# Side-chain swaps in an antibody Fv directed at a DUF4440 protein

A helical arginine, met by two aspartates and a tyrosine in the starting model, was the most distinctive residue of the site on the target, a DUF4440 domain-containing protein from Halioglobus sp. All structures and binding outcomes were computed, and none was measured.

Target: MDQSHHKVLESQERELVSPDSRKNRSRIAELLADNFEEYGSSGKVFRKSDVLASLGSSVNYSLTDFSFRDIAKGITLVKYRSQTEGQVALRSSIWVQSEGNWRLLHHQATVVPHAT

Starting Fv: VH: EVHLLESGGNLVQPGGSLRLSCAASGFTFSDYTMSWVRQAPGKGLEWVSGVTSTGNYTDYADAVKGRFTITRDNSKNTLYLQMNSLRAEDTAIYYCAKSVGPSEPFAFGSWGQGTLVTVSS VL: DIQMTQSPSSLSASVGDRVTITCQASQDVNKYLAWYQQKPGKAPELRIYDASKLHTGVPSRFSGSGSGTDFTFTISSLQPEDIATYYCQQDNTFPITFGPGTKVDIK

Predicted complex (target, then binder):
Amino acid sequence: MDQSHHKVLESQERELVSPDSRKNRSRIAELLADNFEEYGSSGKVFRKSDVLASLGSSVNYSLTDFSFRDIAKGITLVKYRSQTEGQVALRSSIWVQSEGNWRLLHHQATVVPHAT
Amino acid sequence: EVHLLESGGNLVQPGGSLRLSCAASGFTFSDYTMSWVRQAPGKGLEWVSGVTSTGNYTDYADAVKGRFTITRDNSKNTLYLQMNSLRAEDTAIYYCAKSVGPSEPFAFGSWGQGTLVTVSS
Amino acid sequence: DIQMTQSPSSLSASVGDRVTITCQASQDVNKYLAWYQQKPGKAPELRIYDASKLHTGVPSRFSGSGSGTDFTFTISSLQPEDIATYYCQQDNTFPITFGPGTKVDIK
Repeated sequence: MDQSHHKVLESQERELVSPDSRKNRSRIAELLADNFEEYGSSGKVFRKSDVLASLGSSVNYSLTDFSFRDIAKGITLVKYRSQTEGQVALRSSIWVQSEGNWRLLHHQATVVPHAT
Repeated sequence: EVHLLESGGNLVQPGGSLRLSCAASGFTFSDYTMSWVRQAPGKGLEWVSGVTSTGNYTDYADAVKGRFTITRDNSKNTLYLQMNSLRAEDTAIYYCAKSVGPSEPFAFGSWGQGTLVTVSS
Repeated sequence: DIQMTQSPSSLSASVGDRVTITCQASQDVNKYLAWYQQKPGKAPELRIYDASKLHTGVPSRFSGSGSGTDFTFTISSLQPEDIATYYCQQDNTFPITFGPGTKVDIK
């Protein structure tokens, strides 16, 4: 019914990985919950300060196959596929609305194994 | 009521080693970037080293690279600085500093009282 | 490394005066600049971060402005308890660097 926030959330996912958008530290900090946590594709755990310390990264991502599930009012699960030159990952994110703004609470990447 | 308490400052000879500790309370330690900042007697402030909340990223001032190692133990709410190959110019008060918040990792909102390191023959 | 400079190195002013301190960075630091107050024998205390944001509990007579390479710290009406040395610090780029300080005294 109300799907306007799905477009906002897809745009915000794209902002978080965009090299141009990552030049704005204050904006990236607004997109993350203070207790944000990520289980990265390397198996490492990253938190908000790790993201803000790494904003100079230039990895190019292609994001496709977005889907959305509104779990509850102000809580949305976002899923998509990412591709870099040598890696494909399935990704899930939990976004929470606080004070009128959507903030990323949790992100997880699962690497799709290479065919051998 | 953020509280930071440094310890381990002492008088040492050149070439010696010290380990500084900073006990933290009154905030969720694992959410914040932590730093060491020093001040030589009568001089200005010098950032020494910092570590992100998870420990995944560290960096050092050029003057201490290869000699000092910053670590944190989030289970003990403690920040450490291992100082090796100490020199006279390392003589300073060493402060433990907490970032303002998770969104401001490189600005220092809370400071300890400092611990004095004197490197002298 | 980004070098920070401050002007003036020291000043004396009367209670109630407007005091202005400037800070320059050798490279663009965006708005990521902080100001600290250090009273004699005490640890530094944050006053301003992100160029213009007051830290929690800081009196409204303190303010900051600027972006890029040129920054200003202002005390709108100097009080006796504001006697201190003031440091700027860029928080944009490792290694983190401080200015040399500005000593503020009362006449």

Numbering is sequential along each chain. HC and LC mark the binder's heavy and light chains; unprefixed numbered residues are the target's. Each variant was built on and compared with the template, the best design so far, and its swaps were retained only if it improved.

## 1. HC Ser53→Pro/Pro102→Arg

The HC Ser53→Pro/Pro102→Arg variant showed far poorer predicted binding, with no reliable pose. In CDR-H2, HC Ser53 had hydrogen-bonded to Ser49 through backbone and side chain, whereas proline has neither amide hydrogen nor hydroxyl. In CDR-H3, HC Pro102 had rested against Asp34 and Lys48, and the lysine may repel arginine.

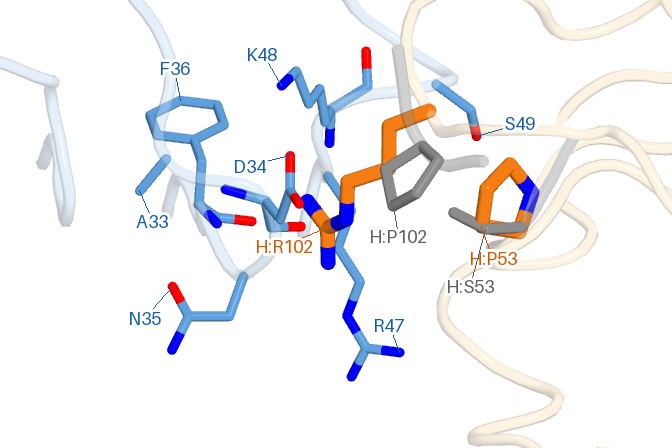
HC Ser53→Pro/Pro102→Arg overlaid on the template pose near Asp34, Lys48 and Ser49, with old side chains gray, new ones orange and target residues blue. In every panel, a dashed line is a polar contact in that particular model; the text goes by what most predictions agree on, which may be fewer bonds.

## 2. HC Thr33→Ser/Thr54→Asn

Against the target, HC Thr33→Ser/Thr54→Asn performed far worse than the template in prediction and was not placed reliably. HC Thr33 (CDR-H1) had only grazed Ser49. HC Thr54 (CDR-H2) had hydrogen-bonded to Asp50 while lying against Phe46 and Arg47, a dual role perhaps beyond asparagine.

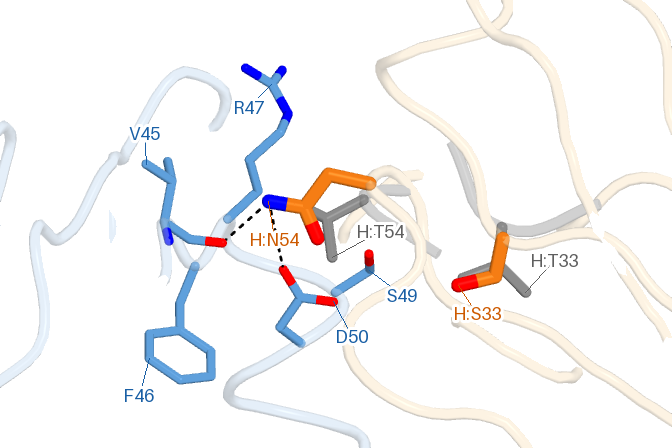
HC Thr33→Ser/Thr54→Asn near Phe46, Arg47, Ser49 and Asp50.

## 3. HC Thr52→Val/Ser103→His

Owing to HC Thr52→Val/Ser103→His, the modelled complex weakened sharply and its geometry became uncertain. Both swaps removed hydrogen-bonding hydroxyls: HC Thr52 (CDR-H2) had bonded to Asp50, and HC Ser103 (CDR-H3) to Lys48. Valine keeps threonine's shape but cannot donate that bond.

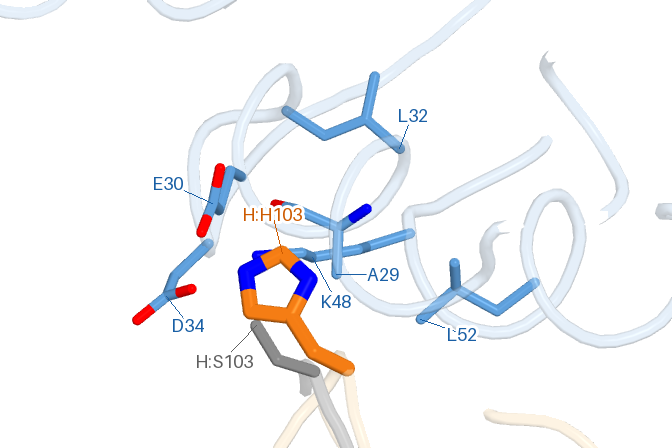
HC Ser103→His overlaid on the template pose near Asp34 and Lys48.

## 4. HC Ser30→Arg/Thr33→Ile

The complex bearing HC Ser30→Arg/Thr33→Ile was predicted to be much looser, without a dependable pose. These CDR-H1 residues had merely brushed Arg47 and Ser49, respectively, so lost contacts explained little. Added bulk or repulsion from Arg47 may have contributed.

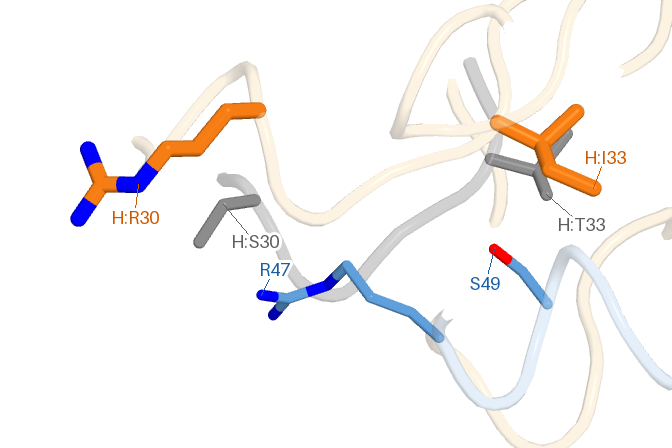
HC Ser30→Arg/Thr33→Ile near Arg47 and Ser49.

## 5. HC Thr54→His/Phe106→Arg

For HC Thr54→His/Phe106→Arg, the computed verdict was a large loss, with placement unresolved. Histidine replaced a compact partner of Asp50 with a ring. HC Phe106 (CDR-H3) had lain against Arg25 and Ala53, where another positive charge would probably be unwelcome.

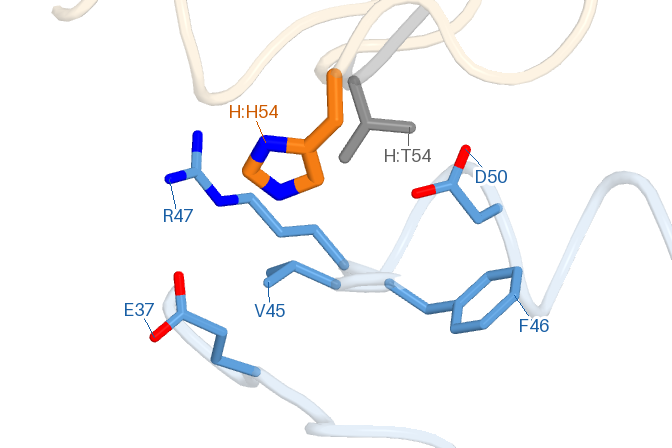
HC Thr54→His overlaid on the template pose near Phe46, Arg47 and Asp50.

## 6. HC Ser99→Ala/Pro102→Glu

When HC Ser99→Ala/Pro102→Glu was introduced, predicted affinity fell steeply. HC position 99 (CDR-H3) made no stable target contact before or after. HC Glu102 formed a salt bridge with Arg47 but gave up proline's packing against Asp34 and Lys48, suggesting that the ion pair was a poor exchange.

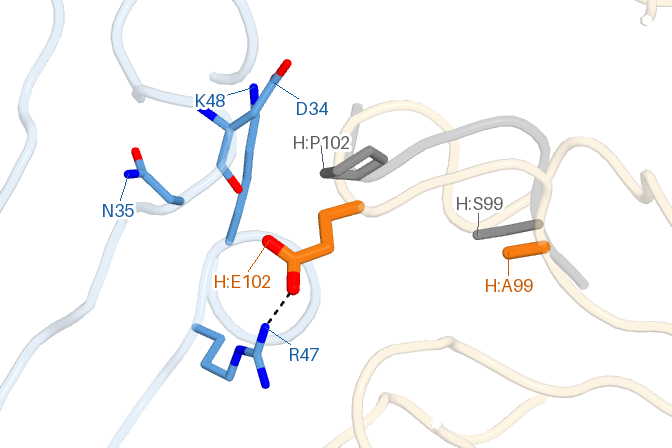
HC Ser99→Ala/Pro102→Glu near Asp34, Arg47 and Lys48.

## 7. HC Phe106→Asp/LC Lys31→Thr

The HC Phe106→Asp/LC Lys31→Thr variant showed much poorer predicted binding. Despite its complementary charge, aspartate only skimmed Arg25 and lost the ring's contact with Ala53. In CDR-L1, the hydrogen bond from LC Lys31 to Ser26 disappeared, as did that from LC Tyr32 to the Arg25 backbone.

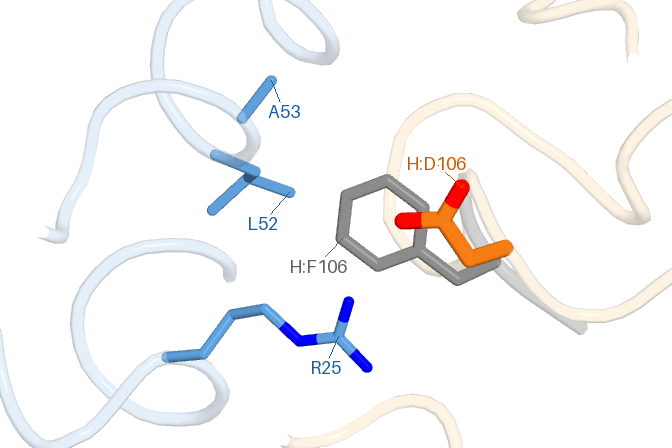
HC Phe106→Asp near Arg25, Leu52 and Ala53.

## 8. HC Thr54→Asp/LC Tyr32→Gln

HC Thr54→Asp/LC Tyr32→Gln was predicted to perform far worse than the template and yielded no trustworthy pose. Aspartate put a negative charge where threonine had bonded to Asp50, inviting repulsion. LC Tyr32 had lain against Arg25 and hydrogen-bonded to the backbone of Arg25 and Ser26.

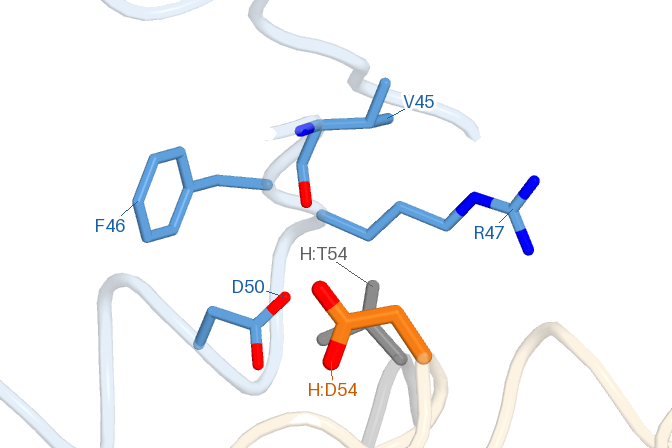
HC Thr54→Asp overlaid on the template pose near Arg47 and Asp50.

## 9. HC Thr52→Asn/Pro102→Val

With HC Thr52→Asn/Pro102→Val, the modelled complex weakened greatly and could not be positioned with confidence. Asparagine may not reproduce threonine's close fit against Ser49 and Asp50. Valine remained nonpolar beside Asp34 and Lys48, but its own effect was not separable.

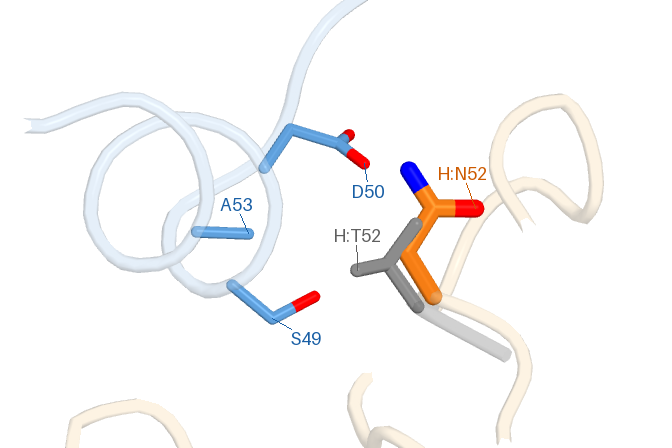
HC Thr52→Asn overlaid on the template pose near Ser49 and Asp50.

## 10. HC Ser30→Gly/Pro102→Leu

The complex bearing HC Ser30→Gly/Pro102→Leu was predicted to be about as tight as the template's. Glycine, like serine, only grazed Arg47. Leucine kept the contact with Asp34 but not Lys48, indicating that proline was replaceable here.

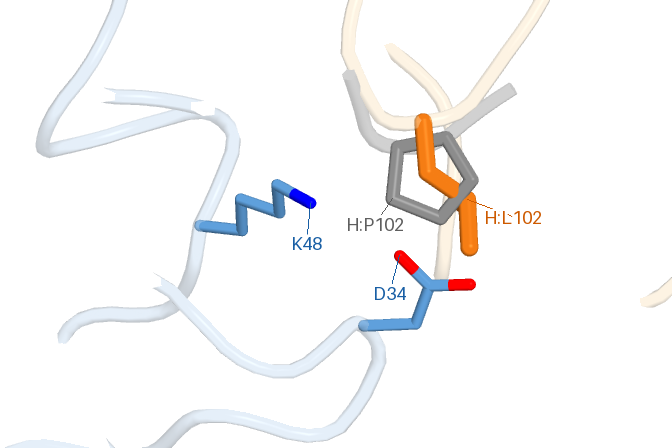
HC Pro102→Leu near Asp34 and Lys48.

## 11. HC Thr52→Ser/Pro102→Thr

For HC Thr52→Ser/Pro102→Thr, the computed verdict was a heavy loss, with no settled pose. Serine kept the hydroxyl used for Asp50 but lacked threonine's methyl group. At HC position 102, threonine added polarity where a nonpolar ring had served.

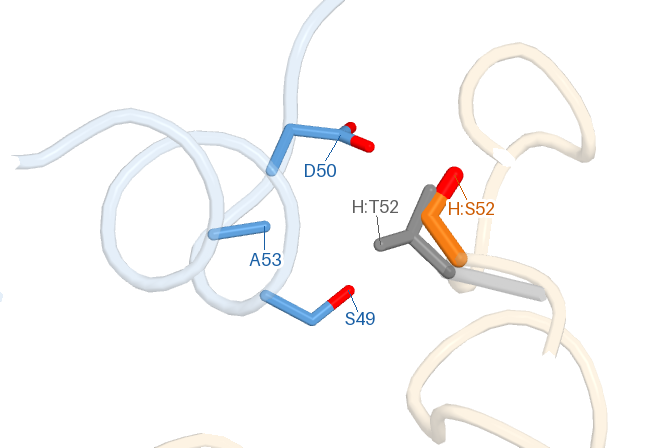
HC Thr52→Ser overlaid on the template pose near Ser49 and Asp50.

## 12. HC Thr52→Ser/LC Tyr32→Asn

When HC Thr52→Ser/LC Tyr32→Asn was introduced, predicted affinity fell. Serine retained the bond to Asp50 but lost the packing against Ser49. Asparagine hydrogen-bonded to Arg25 and Ser26 without tyrosine's packing, while HC Pro105 gained contact with Arg25. Reduced packing may have outweighed that gain.

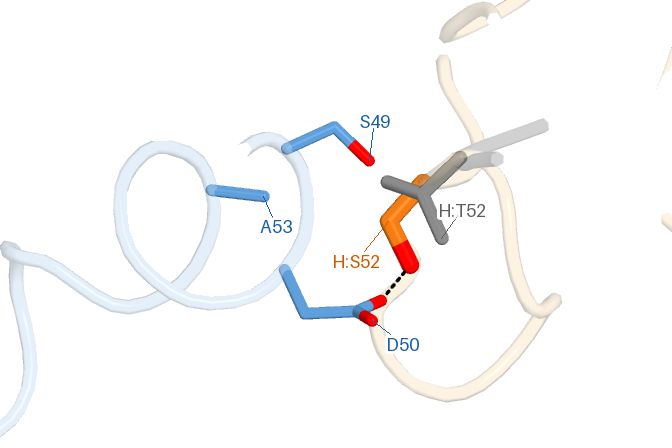
HC Thr52→Ser near Ser49, Asp50 and Ala53.

## 13. HC Thr52→Ser/LC Tyr32→Phe

The HC Thr52→Ser/LC Tyr32→Phe variant showed far poorer predicted binding and an indeterminate pose. It differed from variant 12 only at LC position 32, where phenylalanine cannot hydrogen-bond through its side chain. In this background, a polar group facing Arg25 and Ser26 apparently mattered more than a ring.

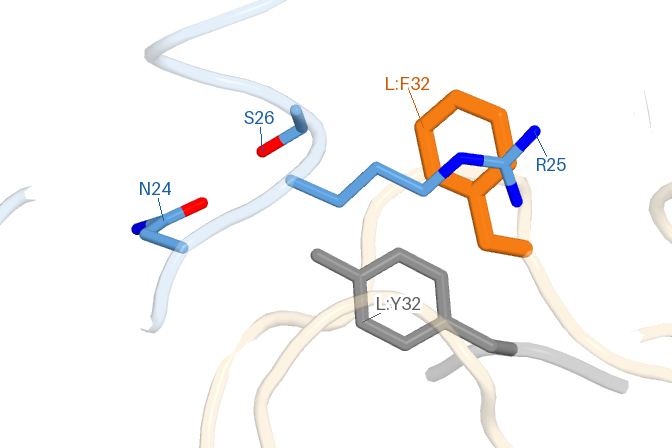
LC Tyr32→Phe near Asn24, Arg25 and Ser26.

## 14. HC Pro102→Ile/LC Tyr32→Ser

HC Pro102→Ile/LC Tyr32→Ser was predicted to perform better than the template, and replaced it. Isoleucine preserved the packing against Asp34 and Lys48, and serine hydrogen-bonded to Arg25. New hydrogen bonds joined HC Asn56 to Asp50, HC Ser103 to Asp34, and LC Asn30 to the Lys23 backbone. The Fv may have seated more closely, although neither swap could be credited alone.

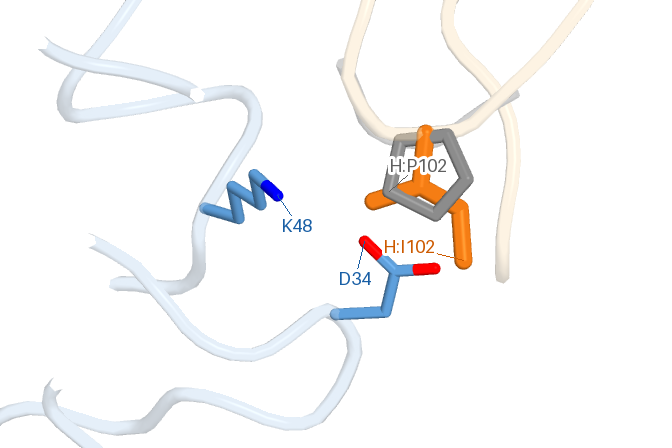
HC Pro102→Ile near Asp34 and Lys48.

## 15. HC Pro105→Tyr/LC Ser32→Trp

Owing to HC Pro105→Tyr/LC Ser32→Trp, the modelled complex weakened severely and lost its defined pose. HC Pro105 (CDR-H3) had rested against Leu52, and LC Ser32 had bonded to Arg25. Two large rings in place of these compact residues may have crowded the interface.

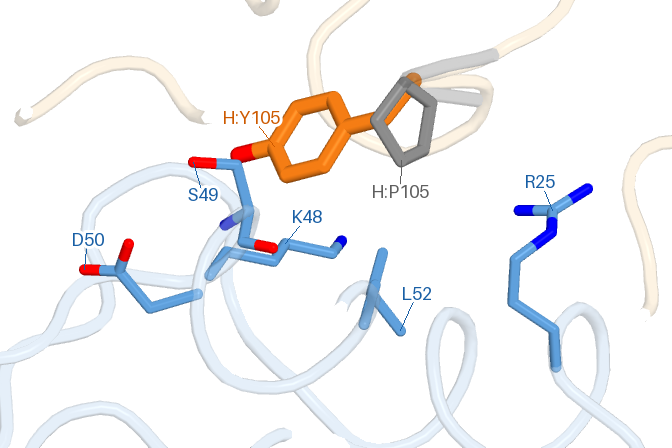
HC Pro105→Tyr overlaid on the template pose near Arg25 and Leu52.

## 16. HC Asp31→Glu/LC Phe94→Trp

The complex bearing HC Asp31→Glu/LC Phe94→Trp was predicted to be tighter, and this variant became the template. In CDR-H1, glutamate lost aspartate's marginal contact with Arg47. In CDR-L3, tryptophan lay against Ala53 as phenylalanine had, while HC Pro105 gained packing against Arg25 and HC Phe106 against Leu52. The larger ring may have nudged CDR-H3 inward, but its effect was not isolated.

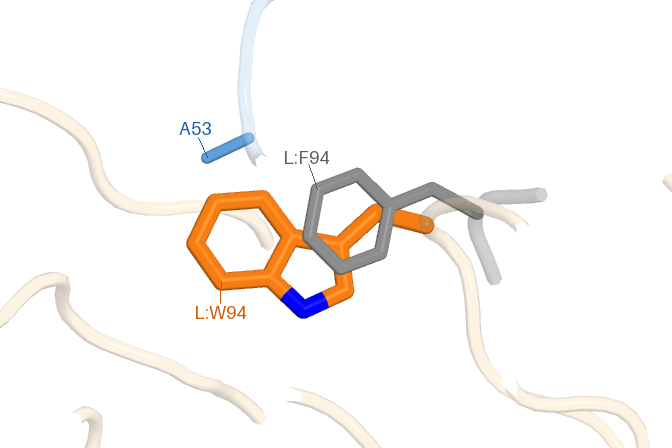
LC Phe94→Trp beside Ala53.

## 17. LC Asn30→Ser/Ser32→Tyr

For LC Asn30→Ser/Ser32→Tyr, the computed verdict was a loss. Serine gave up asparagine's contact with Asn24. The restored tyrosine regained its packing against Arg25 and its bonds to Arg25 and Ser26. However, HC Ser103 lost its bonds to Arg25 and Asp34, and HC Phe106 its contact with Arg25, suggesting that tyrosine competed with CDR-H3 for space.

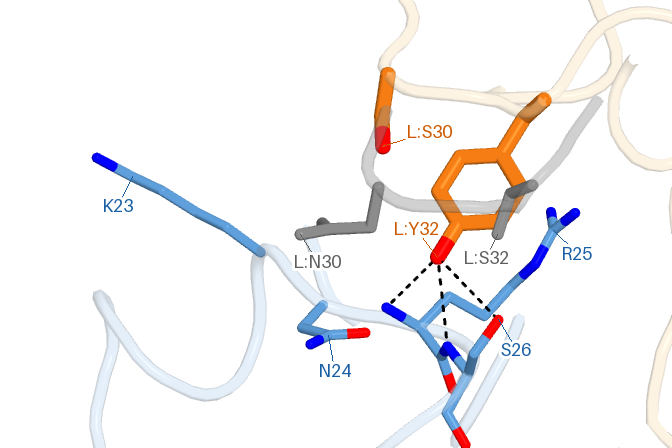
LC Asn30→Ser/Ser32→Tyr near Asn24, Arg25 and Ser26.

## Final design and site preferences

Variant 16 was best overall, carrying HC Asp31→Glu/Pro102→Ile and LC Tyr32→Ser/Phe94→Trp. Its predicted binding was far better than that of the starting Fv, and its interface was modelled with confidence.

Final Fv: VH: EVHLLESGGNLVQPGGSLRLSCAASGFTFSEYTMSWVRQAPGKGLEWVSGVTSTGNYTDYADAVKGRFTITRDNSKNTLYLQMNSLRAEDTAIYYCAKSVGISEPFAFGSWGQGTLVTVSS VL: DIQMTQSPSSLSASVGDRVTITCQASQDVNKSLAWYQQKPGKAPELRIYDASKLHTGVPSRFSGSGSGTDFTFTISSLQPEDIATYYCQQDNTWPITFGPGTKVDIK

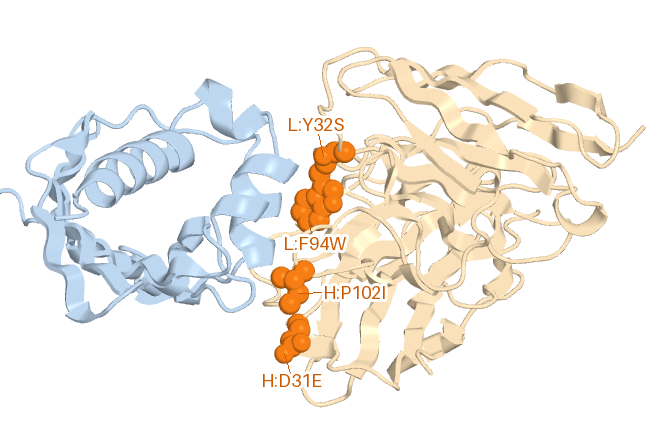
The final complex, with the target pale blue, the binder pale orange and side chains that differ from the start as orange spheres.

Because swaps came in pairs, preferences at single positions remain inferences. Around Arg25, the predictions favored salt bridges from LC Asp50 and LC Asp91, a small hydrogen-bonding side chain at LC position 32, and nonpolar packing from HC Pro105 and HC Phe106, which also covered Leu52. An aromatic ring at LC position 94 suited Ala53.

At target Ser49 and Asp50, they favored the compact hydroxyl residues HC Thr52, HC Ser53 and HC Thr54, supported by HC Asn56 and HC Tyr57. Asp34 and Lys48 were best served by isoleucine at HC position 102, with leucine tolerated, and by hydrogen bonds from HC Ser103.

The predictions argued against altering the CDR-H2 hydroxyl residues, placing charge at HC positions 102 or 106, or putting a large ring at HC position 105 or LC position 32.